Interviewer: An isoleucine on one strand of the target offers both a hydrophobic side chain and a backbone open to hydrogen bonding. It belongs to a DUF4269 domain-containing protein from a Bacteroidota bacterium, and the binder is a nanobody.

The target sequence is: MKQWRDLSYLPEGDEKQRDVYAAIQDSMLLKLLAAFDPILVGTYPIGIYLEESDIDIICQFFRIDHYGSVVLNSFSHLPDFEIKTKMIRGVESMIARFRFDGFKFEIFGQHTAVEEQYAYRHMVIEDMILSGRGEGFRKEVLILKEKGLSTEEAFALLLGIDGDPYENLLKFGT

The starting nanobody is: DVQLQASGGGSVQAGGSLRLSCVASQNLSDDVEMGWYRQVPGSQRERVALIFRTLTAYAGSVEGRFTISRDNAKNSIYLQMNNLKPEDSAVYYCRAVSERDYWGQGTQVTVSS

Folding the sequences together gives this model.
């Protein structure tokens, strides 16, 4: 079983994945956010990133102002830092963005446990599909993303999934 | 559509104080990050201070001398600048980060030695 919290798979990946690993380590992000169960998600872990893809980290908070204080103290000095709160699919979410080591970072927090957050669940099912369908499918996903589709839209199109990709991709194979 | 209007700049001797104001055209919630940036000609804008909910953050060069505050009843944020130094001279801009970035027009601060 793949342990996504253990980033040792990145140094064993391609050059971009090794650069992502270095950027995360140099930022001290996992240590600074240790209390909030930080986990790398998105396209770098599963190898379907574009050249300008963000480094996406999800977190679980229990007290939003405490979490916000740690995020501000840790990263507000970095270039292009932004922070906001918004309701996403009915869940209060805190989003911070900044640039570090040549990458755009997005730190996404909810009260929801990280393994129940959409980004984690999408990454897991997308990884499973990529493993089962092989390199040709991966290339088709990348082609669609280059044309402007989101990752979930690309998967839904190639798999023939109708309706909202964000919801219905999670039902694939069930 | 949000409009931000910055004011309160001027000329002051080193060691003096100024208070900048930024008024938003409509009510912005505490969940909207607001802040002050400054720019010297030929340089990129530098973040000076931000306020987000009850939280504040400052650039190291102004910490202890500048204070950002918010008055939601007046749709305003402020920057109290104490113990001003010649290197604080710049155009100061306010910013609100909502669905997109909103920037105020700048207000000039000039600190003479």
């Amino acid at each position: 079983m793949k342990q996504w919290r253990d980033l040792s798979y990145l140094p064993e990946g391609d050059e971009k994945q090794r650069d992502v690993y270095a950027a995360i380590q140099d930022s001290m992000l996992l240590k600074l956010l240790a209390a909030f169960d930080p986990i790398l998600v998105g396209t770098y872990p599963i190898g379907i990133y574009l050249e300008e893809s963000d480094i996406d980290i999800i977190c679980q908070f229990f007290r939003i102002d405490h979490y916000g204080s740690v995020v501000l103290n840790s990263f507000s000095h970095l270039p292009d830092f932004e922070i906001k709160t918004k309701m996403i699919r009915g869940v209060e979410s805190m989003i911070a963005r900044f640039r570090f080591d040549g990458f755009k970072f997005e730190i996404f927090g909810q009260h929801t446990a990280v393994e129940e957050q959409y980004a984690y669940r999408h990454m897991v099912i997308e990884d499973m599909i990529l493993s089962g369908r092989g390199e040709g499918f991966r290339k088709e996903v990348l082609i669609l993303k280059e044309k402007g589709l989101s990752t979930e839209e690309a998967f839904a199109l190639l798999l023939g999934i109708d309706g909202d990709p964000y919801e219905n991709l999670l039902k694939f194979g069930t | 559509d949000v409009q931000l209007q910055a004011s309160g700049g001027g000329s002051v001797q080193a060691g003096g104080s100024l208070r900048l104001s930024c008024v938003a055209s409509q009510n912005l919630s505490d969940d909207v990050e607001m802040g002050w940036y400054r720019q010297v000609p030929g340089s990129q804008r530098e973040r000076v201070a931000l306020i987000f909910r009850t939280l504040t953050a400052y650039a190291g060069s102004v910490e202890g001398r500048f204070t950002i505050s918010r008055d939601n009843a007046k749709n305003s944020i402020y920057l109290q600048m104490n113990n001003l130094k010649p290197e604080d001279s710049a155009v100061y801009y306010c910013r609100a980060v909502s669905e997109r970035d909103y920037w105020g027009q700048g207000t000039q601060v000039t600190v003479s030695s």

How do they meet?

Designer: All the structures and outcomes here are computed predictions, untested by experiment. That isoleucine is Ile83. The nanobody's CDR1 and CDR3 loops meet its strand, while CDR2 reaches both the strand and a neighbouring helix. Numbering runs sequentially along each chain, without an antibody scheme.

Interviewer: What does Arg53Leu + Leu55Pro do in the binder's CDR2?

Designer: Arg53 forms a salt bridge with target Asp65, and Leu55 rests against the target helix at Gly68, Ser69 and Leu72. Predicted binding is reduced. The variant has no reliable placement; losing the charge or constraining the loop with proline could be responsible.

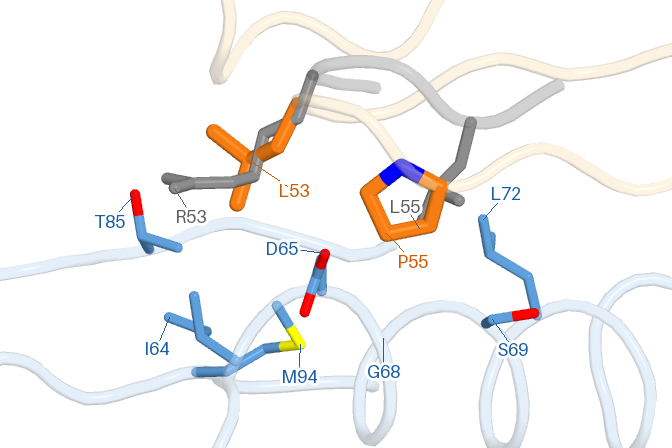
Arg53Leu + Leu55Pro is shown with old side chains gray, new ones orange, and target residues, including Asp65 and Leu72, blue. Here and below, any dashes link polar atoms that lie close in one sampled model; the text counts only contacts that most of the models share.

Interviewer: What about Val32Ile + Ala57Ser?

Designer: Val32 in CDR1 has no lasting target contact, and Ala57 in CDR2 grazes target Ser76. The pair is expected to enhance affinity and enters the parent sequence, on which further variants are built. Ser57 hydrogen bonds to Ser76, binder Arg95 gains a hydrogen bond to the backbone of target Phe81, and Ile32 remains without steady contact. The added hydroxyl plausibly helps, though neither mutation is isolated.

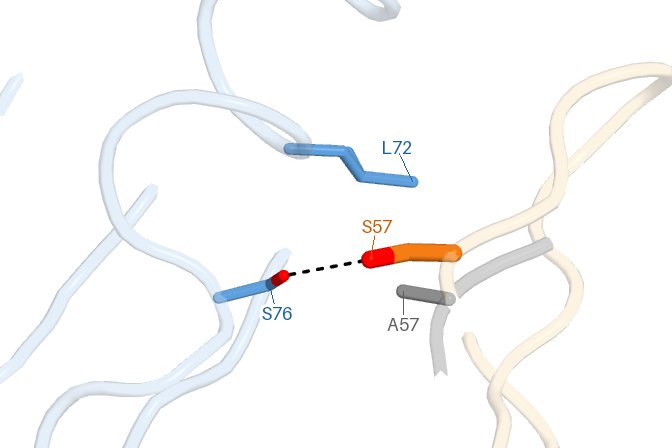
Ala57Ser is shown beside target Leu72 and Ser76.

Interviewer: And Thr56His + Ser57Asp?

Designer: Thr56 in CDR2 does not consistently touch the target, while Ser57 has its bond to target Ser76. Predicted binding is essentially unchanged, so the parent sequence stays. Asp57 keeps that bond, His56 finds no steady partner, and binder Thr54 gains a hydrogen bond to target Asp65. Either small polar residue seems to serve at 57.

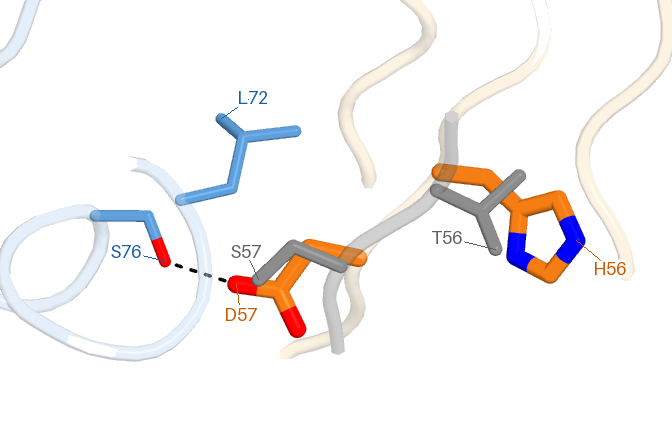
Thr56His + Ser57Asp appears with target Leu72 and Ser76.

Interviewer: How does Arg53Tyr + Thr56Phe fare?

Designer: In the current parent sequence, Arg53 forms salt bridges with target Asp65 and Glu92 and hydrogen bonds to Thr85; Thr56 has no regular partner. This is a much poorer predicted binder, with no dependable placement. Removing a positive charge between acidic residues is a likely cause, but Phe56 may contribute.

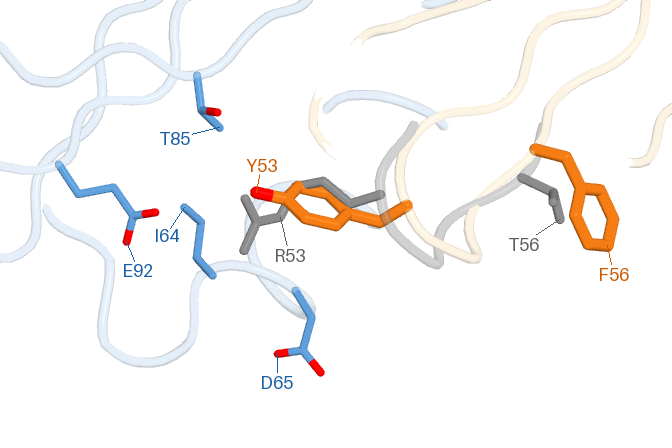
Arg53Tyr + Thr56Phe is drawn with target Ile64, Asp65, Thr85 and Glu92.

Interviewer: What happens with Glu33Tyr in CDR1?

Designer: Glu33 lies against target Ile83 and hydrogen bonds to its backbone. The mutation is predicted to be severely damaging, and the complex becomes uncertain. A bulky ring probably cannot reproduce the way the carboxylate accepts a backbone hydrogen bond.

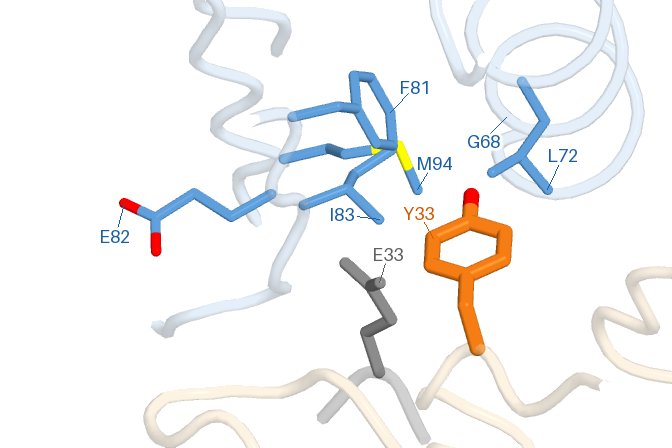
Glu33Tyr is shown among target residues including Phe81, Glu82 and Ile83.

Interviewer: And Asp31Asn + Leu55Ile?

Designer: Asp31 in CDR1 sits against target Thr85, with hydrogen bonding that includes a backbone-to-backbone link. Leu55 covers target Gly68, Ser69 and Leu72. The pair is expected to reduce affinity. No trustworthy arrangement emerges, so contacts cannot say whether the lost charge or the altered branching matters more.

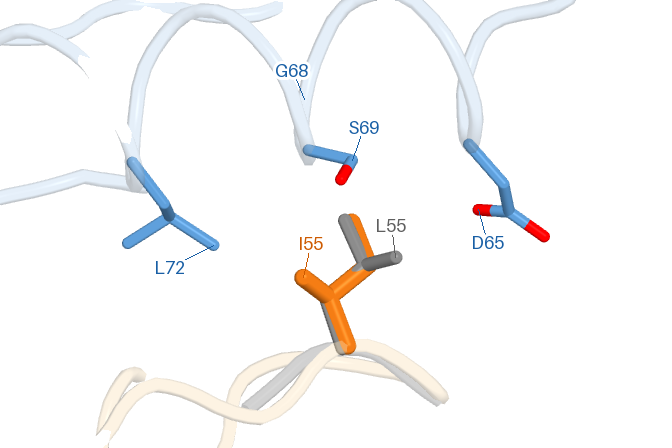
Leu55Ile appears beside target Asp65, Gly68, Ser69 and Leu72.

Interviewer: What comes of Thr56Met + Asp101Ser?

Designer: Thr56 lacks steady contact, while Asp101 in CDR3 puts a negative charge near target Glu82. Predicted binding is improved, and both mutations join the parent sequence. Ser101 only brushes Glu82, and Met56 has no stable partner. Relief of repulsion is a reasonable explanation, although Met56 cannot be excluded. The gain comes despite binder Arg95 losing its bond to target Phe81 and binder Asp31 approaching the like-charged target Glu92.

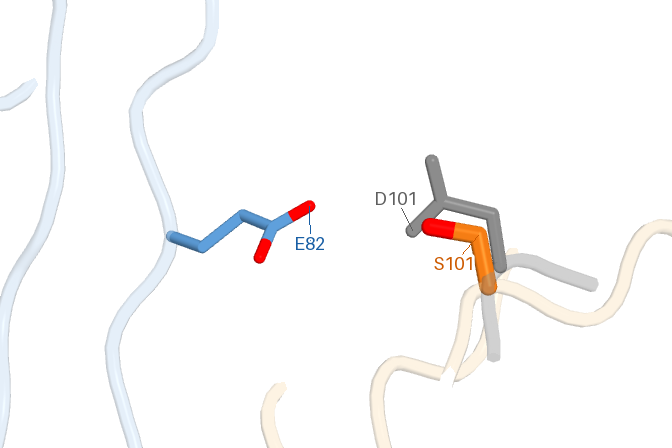
Asp101Ser is shown with target Glu82.

Interviewer: What does Phe52Arg do?

Designer: Phe52 in CDR2 presses against target Ile83, Lys84 and Met94. Predicted binding is sharply reduced, with no credible placement. Arginine would bring a positive charge onto a largely hydrophobic patch beside a lysine, which probably explains the loss.

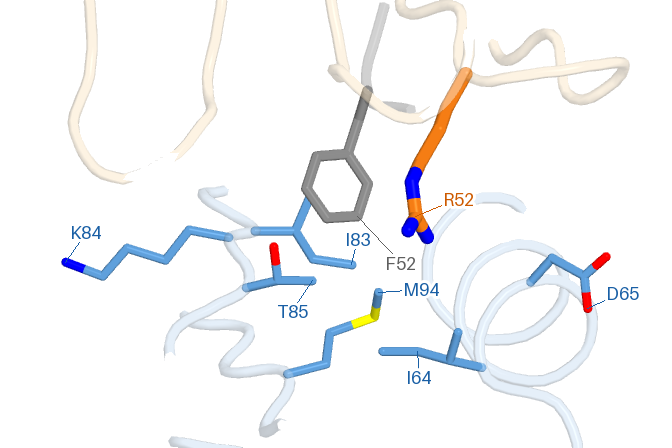
Phe52Arg is drawn with target residues including Ile83, Lys84 and Met94.

Interviewer: And Phe52Val?

Designer: This removes the same ring from target Ile83, Lys84 and Met94. It is predicted to be tolerated, with little difference, and the parent sequence keeps Phe52. Valine reaches only Ile83. Elsewhere, binder Arg47 gains a hydrogen bond to target Ser76, binder Arg53 meets target Thr85, and binder Asp31 is no longer near target Glu92. The aromatic ring appears dispensable, perhaps because these adjustments offset the lost contact.

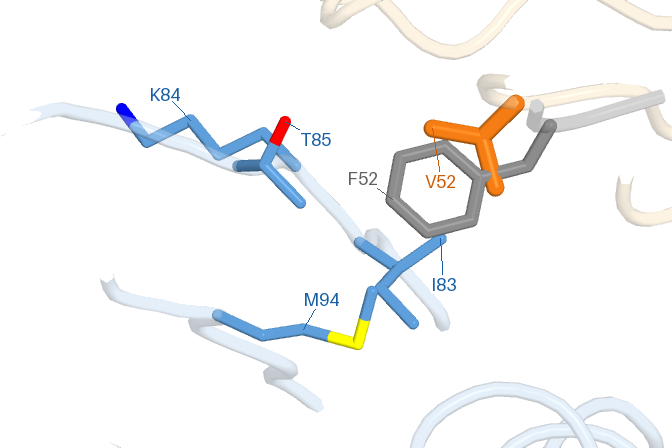
Phe52Val appears with target Ile83, Lys84, Thr85 and Met94.

Interviewer: How about Leu55Tyr?

Designer: Leu55 sits over target Gly68, Ser69 and Leu72. The mutation is expected to reduce affinity greatly. Tyrosine retains Ser69 and Leu72 and adds contact and a hydrogen bond with target Asn73, but leaves Gly68. Binder Arg95 also regains its bond to target Phe81. Glycine leaves a shallow hollow on a helix, and fitting that hollow may matter more than extra hydrogen bonds.

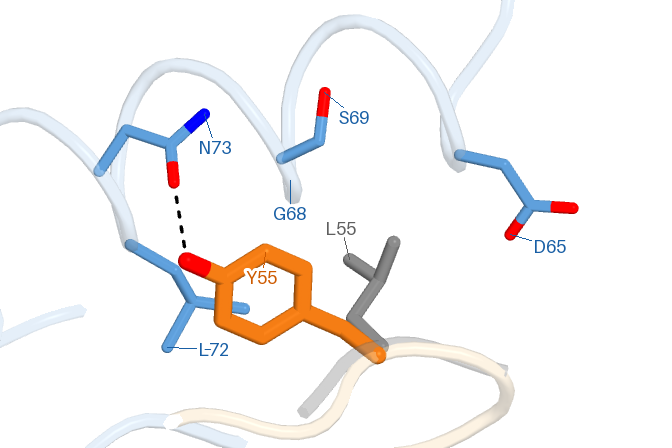
Leu55Tyr is shown with target residues including Gly68, Leu72 and Asn73.

Interviewer: What is the effect of Leu50Val + Arg95Leu?

Designer: Leu50 in CDR2 nestles against target Leu72 and Phe81, and Arg95 in CDR3 forms a salt bridge with target Glu82. The variant is a far poorer predicted binder. Val50 scarcely reaches Leu72, and Leu95 has no steady contact. New contacts from binder Phe52 to target Leu72 and binder Leu55 to target Asp65 apparently cannot compensate. Either the hydrophobic or the ionic loss could dominate.

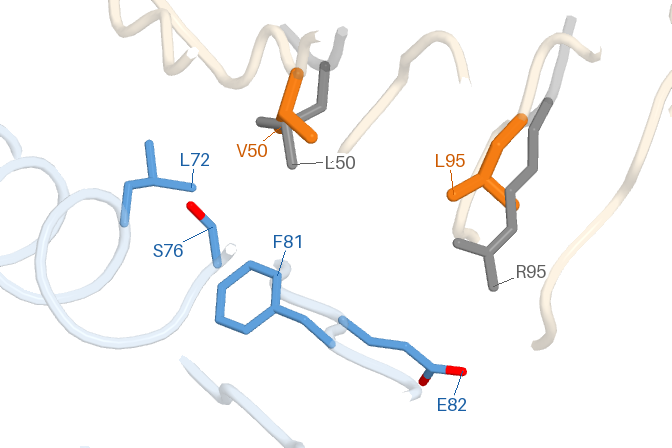
Leu50Val + Arg95Leu is drawn with target Leu72, Ser76, Phe81 and Glu82.

Interviewer: And Leu55Gly?

Designer: That deletes the side chain lying on target Gly68, Ser69 and Leu72. It is predicted to be highly damaging, and the binder's position becomes uncertain. Glycine probably leaves the helix uncovered and may loosen the loop.

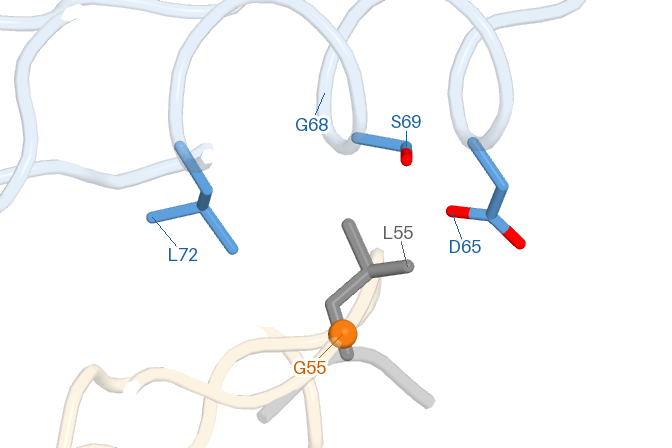
Leu55Gly is overlaid on the parent sequence's pose, beside target Asp65, Gly68, Ser69 and Leu72.

Interviewer: What about Glu33Asn + Leu55Phe?

Designer: Glu33 holds the backbone of target Ile83, and Leu55 meets the target helix around Gly68. Predicted binding is greatly reduced, with no well-defined complex. Asparagine may be too short for the backbone bond and phenylalanine too bulky for the helix, but their effects cannot be separated.

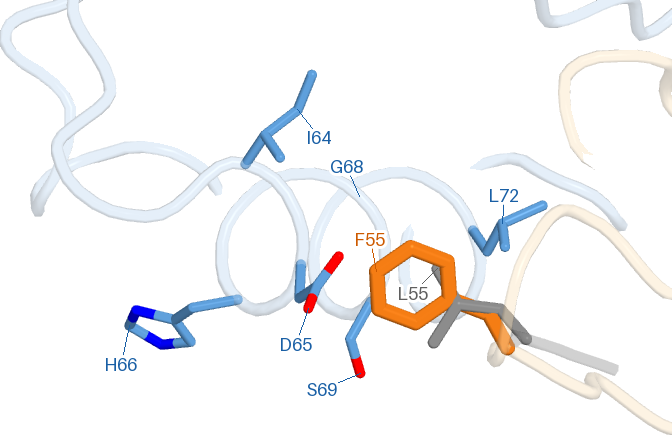
Leu55Phe appears with target residues including Gly68, Ser69 and Leu72.

Interviewer: How does Leu55Tyr + Val97Ile compare?

Designer: Leu55 contacts target Gly68, Ser69 and Leu72, while Val97 in CDR3 leans on target Glu82. This is a much poorer predicted binder than the parent sequence. Ile97 keeps the Glu82 contact, and Tyr55 again misses Gly68. Since tyrosine alone gives a large predicted loss, it probably accounts for this one.

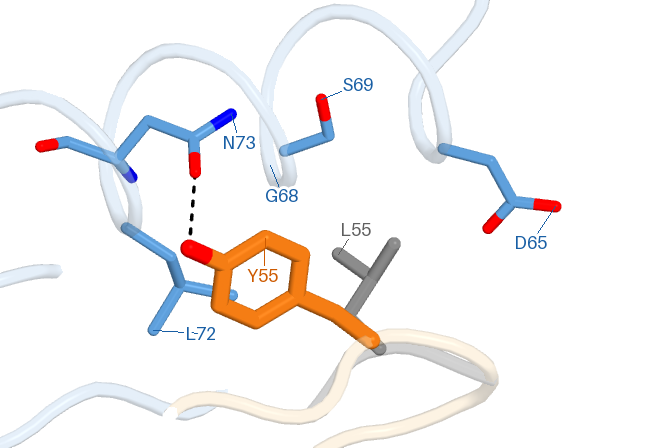
Leu55Tyr is drawn beside target residues including Ser69, Leu72 and Asn73.

Interviewer: What does Ser98Asn change?

Designer: Ser98 in CDR3 makes only glancing contact with target Lys84. Predicted binding is about unchanged, and the mutation is not carried forward. Asparagine touches Lys84 just as lightly, while binder Arg95 recovers its bond to the target Phe81 backbone. Position 98 seems peripheral.

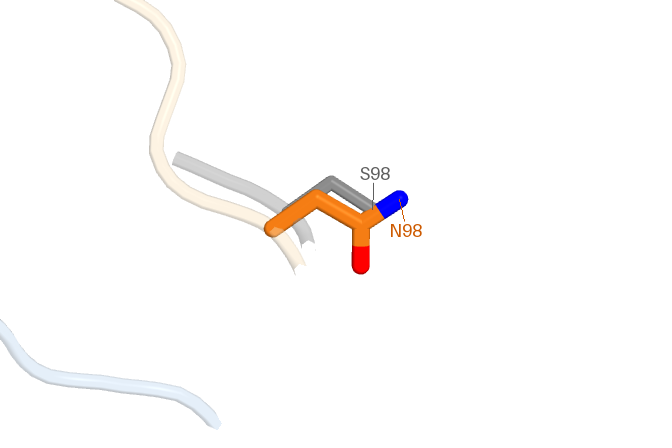
Ser98Asn is shown with no target residue close enough to draw.

Interviewer: And Leu55Ile by itself?

Designer: Leucine again starts against target Gly68, Ser69 and Leu72. Its isomer is expected to reduce affinity substantially, and no reliable placement remains. With size and hydrophobicity nearly the same, shape is the likely issue: branching next to the backbone may spoil the fit or the loop conformation.

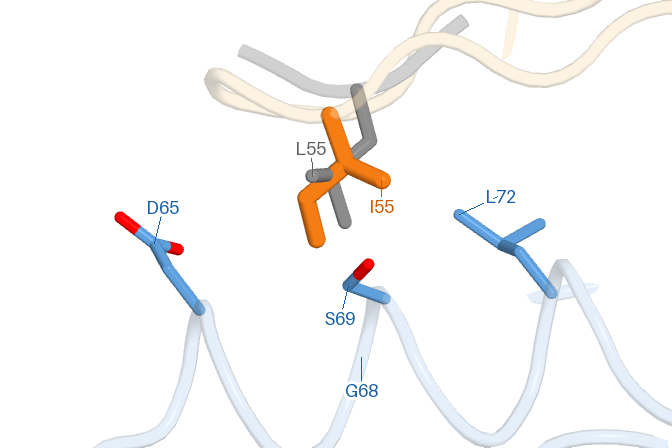
Leu55Ile is shown with target Asp65, Gly68, Ser69 and Leu72.

Interviewer: What happens with Phe52Asn?

Designer: Phe52 covers target Ile83, Lys84 and Met94. The mutation is predicted to be very damaging, leaving the binding geometry unresolved. Since the small valine is tolerated, polarity is a likelier cause than lost bulk.

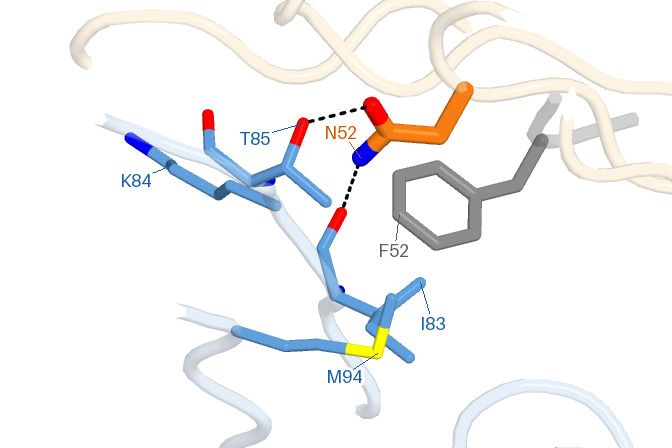
Phe52Asn appears beside target Ile83, Lys84, Thr85 and Met94.

Interviewer: And Phe52Ile?

Designer: The ring being replaced lies on target Ile83, Lys84 and Met94. Predicted binding is greatly improved, and the mutation enters the parent sequence. Ile52 contacts Ile83 and Lys84 but not Met94, and binder Asp31 is no longer close to target Glu92. Valine also removes that charge proximity, so it is unlikely to be the whole explanation. Isoleucine may combine a compact hydrophobic fit with the reach to Lys84 that valine lacks.

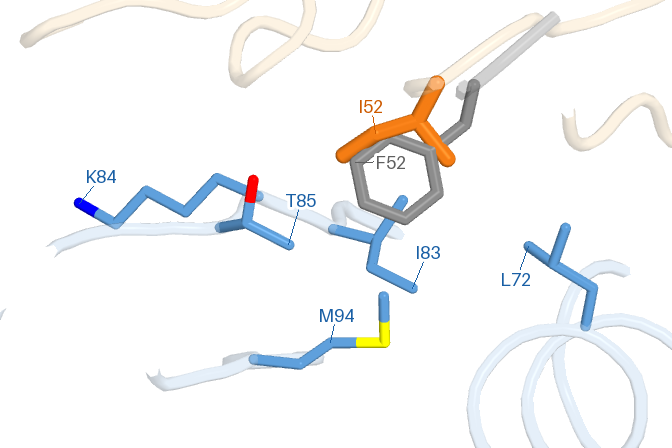
Phe52Ile is drawn with target Leu72, Ile83, Lys84, Thr85 and Met94.

Interviewer: Which design comes out best overall?

Designer: The one carrying Val32Ile + Phe52Ile + Thr56Met + Ala57Ser + Asp101Ser. It is a far better predicted binder than the starting nanobody, and its interface is modelled with confidence.

Its sequence is: DVQLQASGGGSVQAGGSLRLSCVASQNLSDDIEMGWYRQVPGSQRERVALIIRTLMSYAGSVEGRFTISRDNAKNSIYLQMNNLKPEDSAVYYCRAVSERSYWGQGTQVTVSS

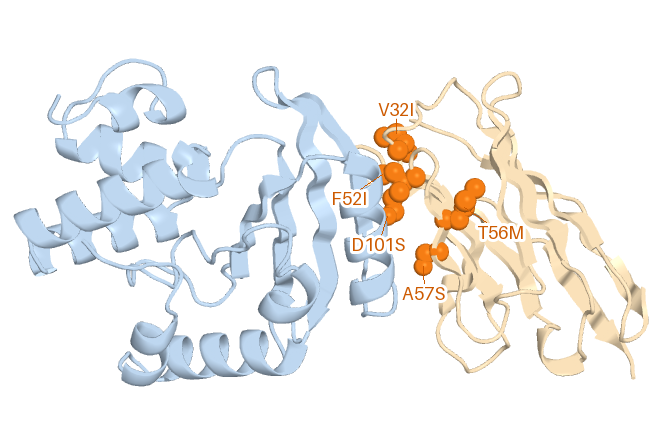
The whole final complex is shown with the target pale blue, the binder pale orange, and side chains that differ from the start as orange spheres.

Interviewer: So what does this target want from a binder?

Designer: The predictions favor precisely shaped aliphatic side chains in CDR2: isoleucine at 52 against target Ile83 and Lys84, and leucine at 55 over the target helix around Gly68. Binder Leu50 extends that surface to target Leu72 and Phe81, though its evidence comes from a paired mutation.

Around that core, they favor polar partners. Binder Glu33 engages the backbone of target Ile83. With support only from paired mutations, they also favor binder Asp31 at target Thr85, a small hydrogen-bonding residue at 57 for target Ser76, binder Arg53 facing target Asp65 and Glu92, and binder Arg95 with a neutral residue at 101 near target Glu82.

In the binder, they argue against polar or charged residues at 52, replacing Leu55 even with isoleucine, tyrosine at 33, and giving up those arginines. An added hydrogen bond is not predicted to make up for a poor hydrophobic fit.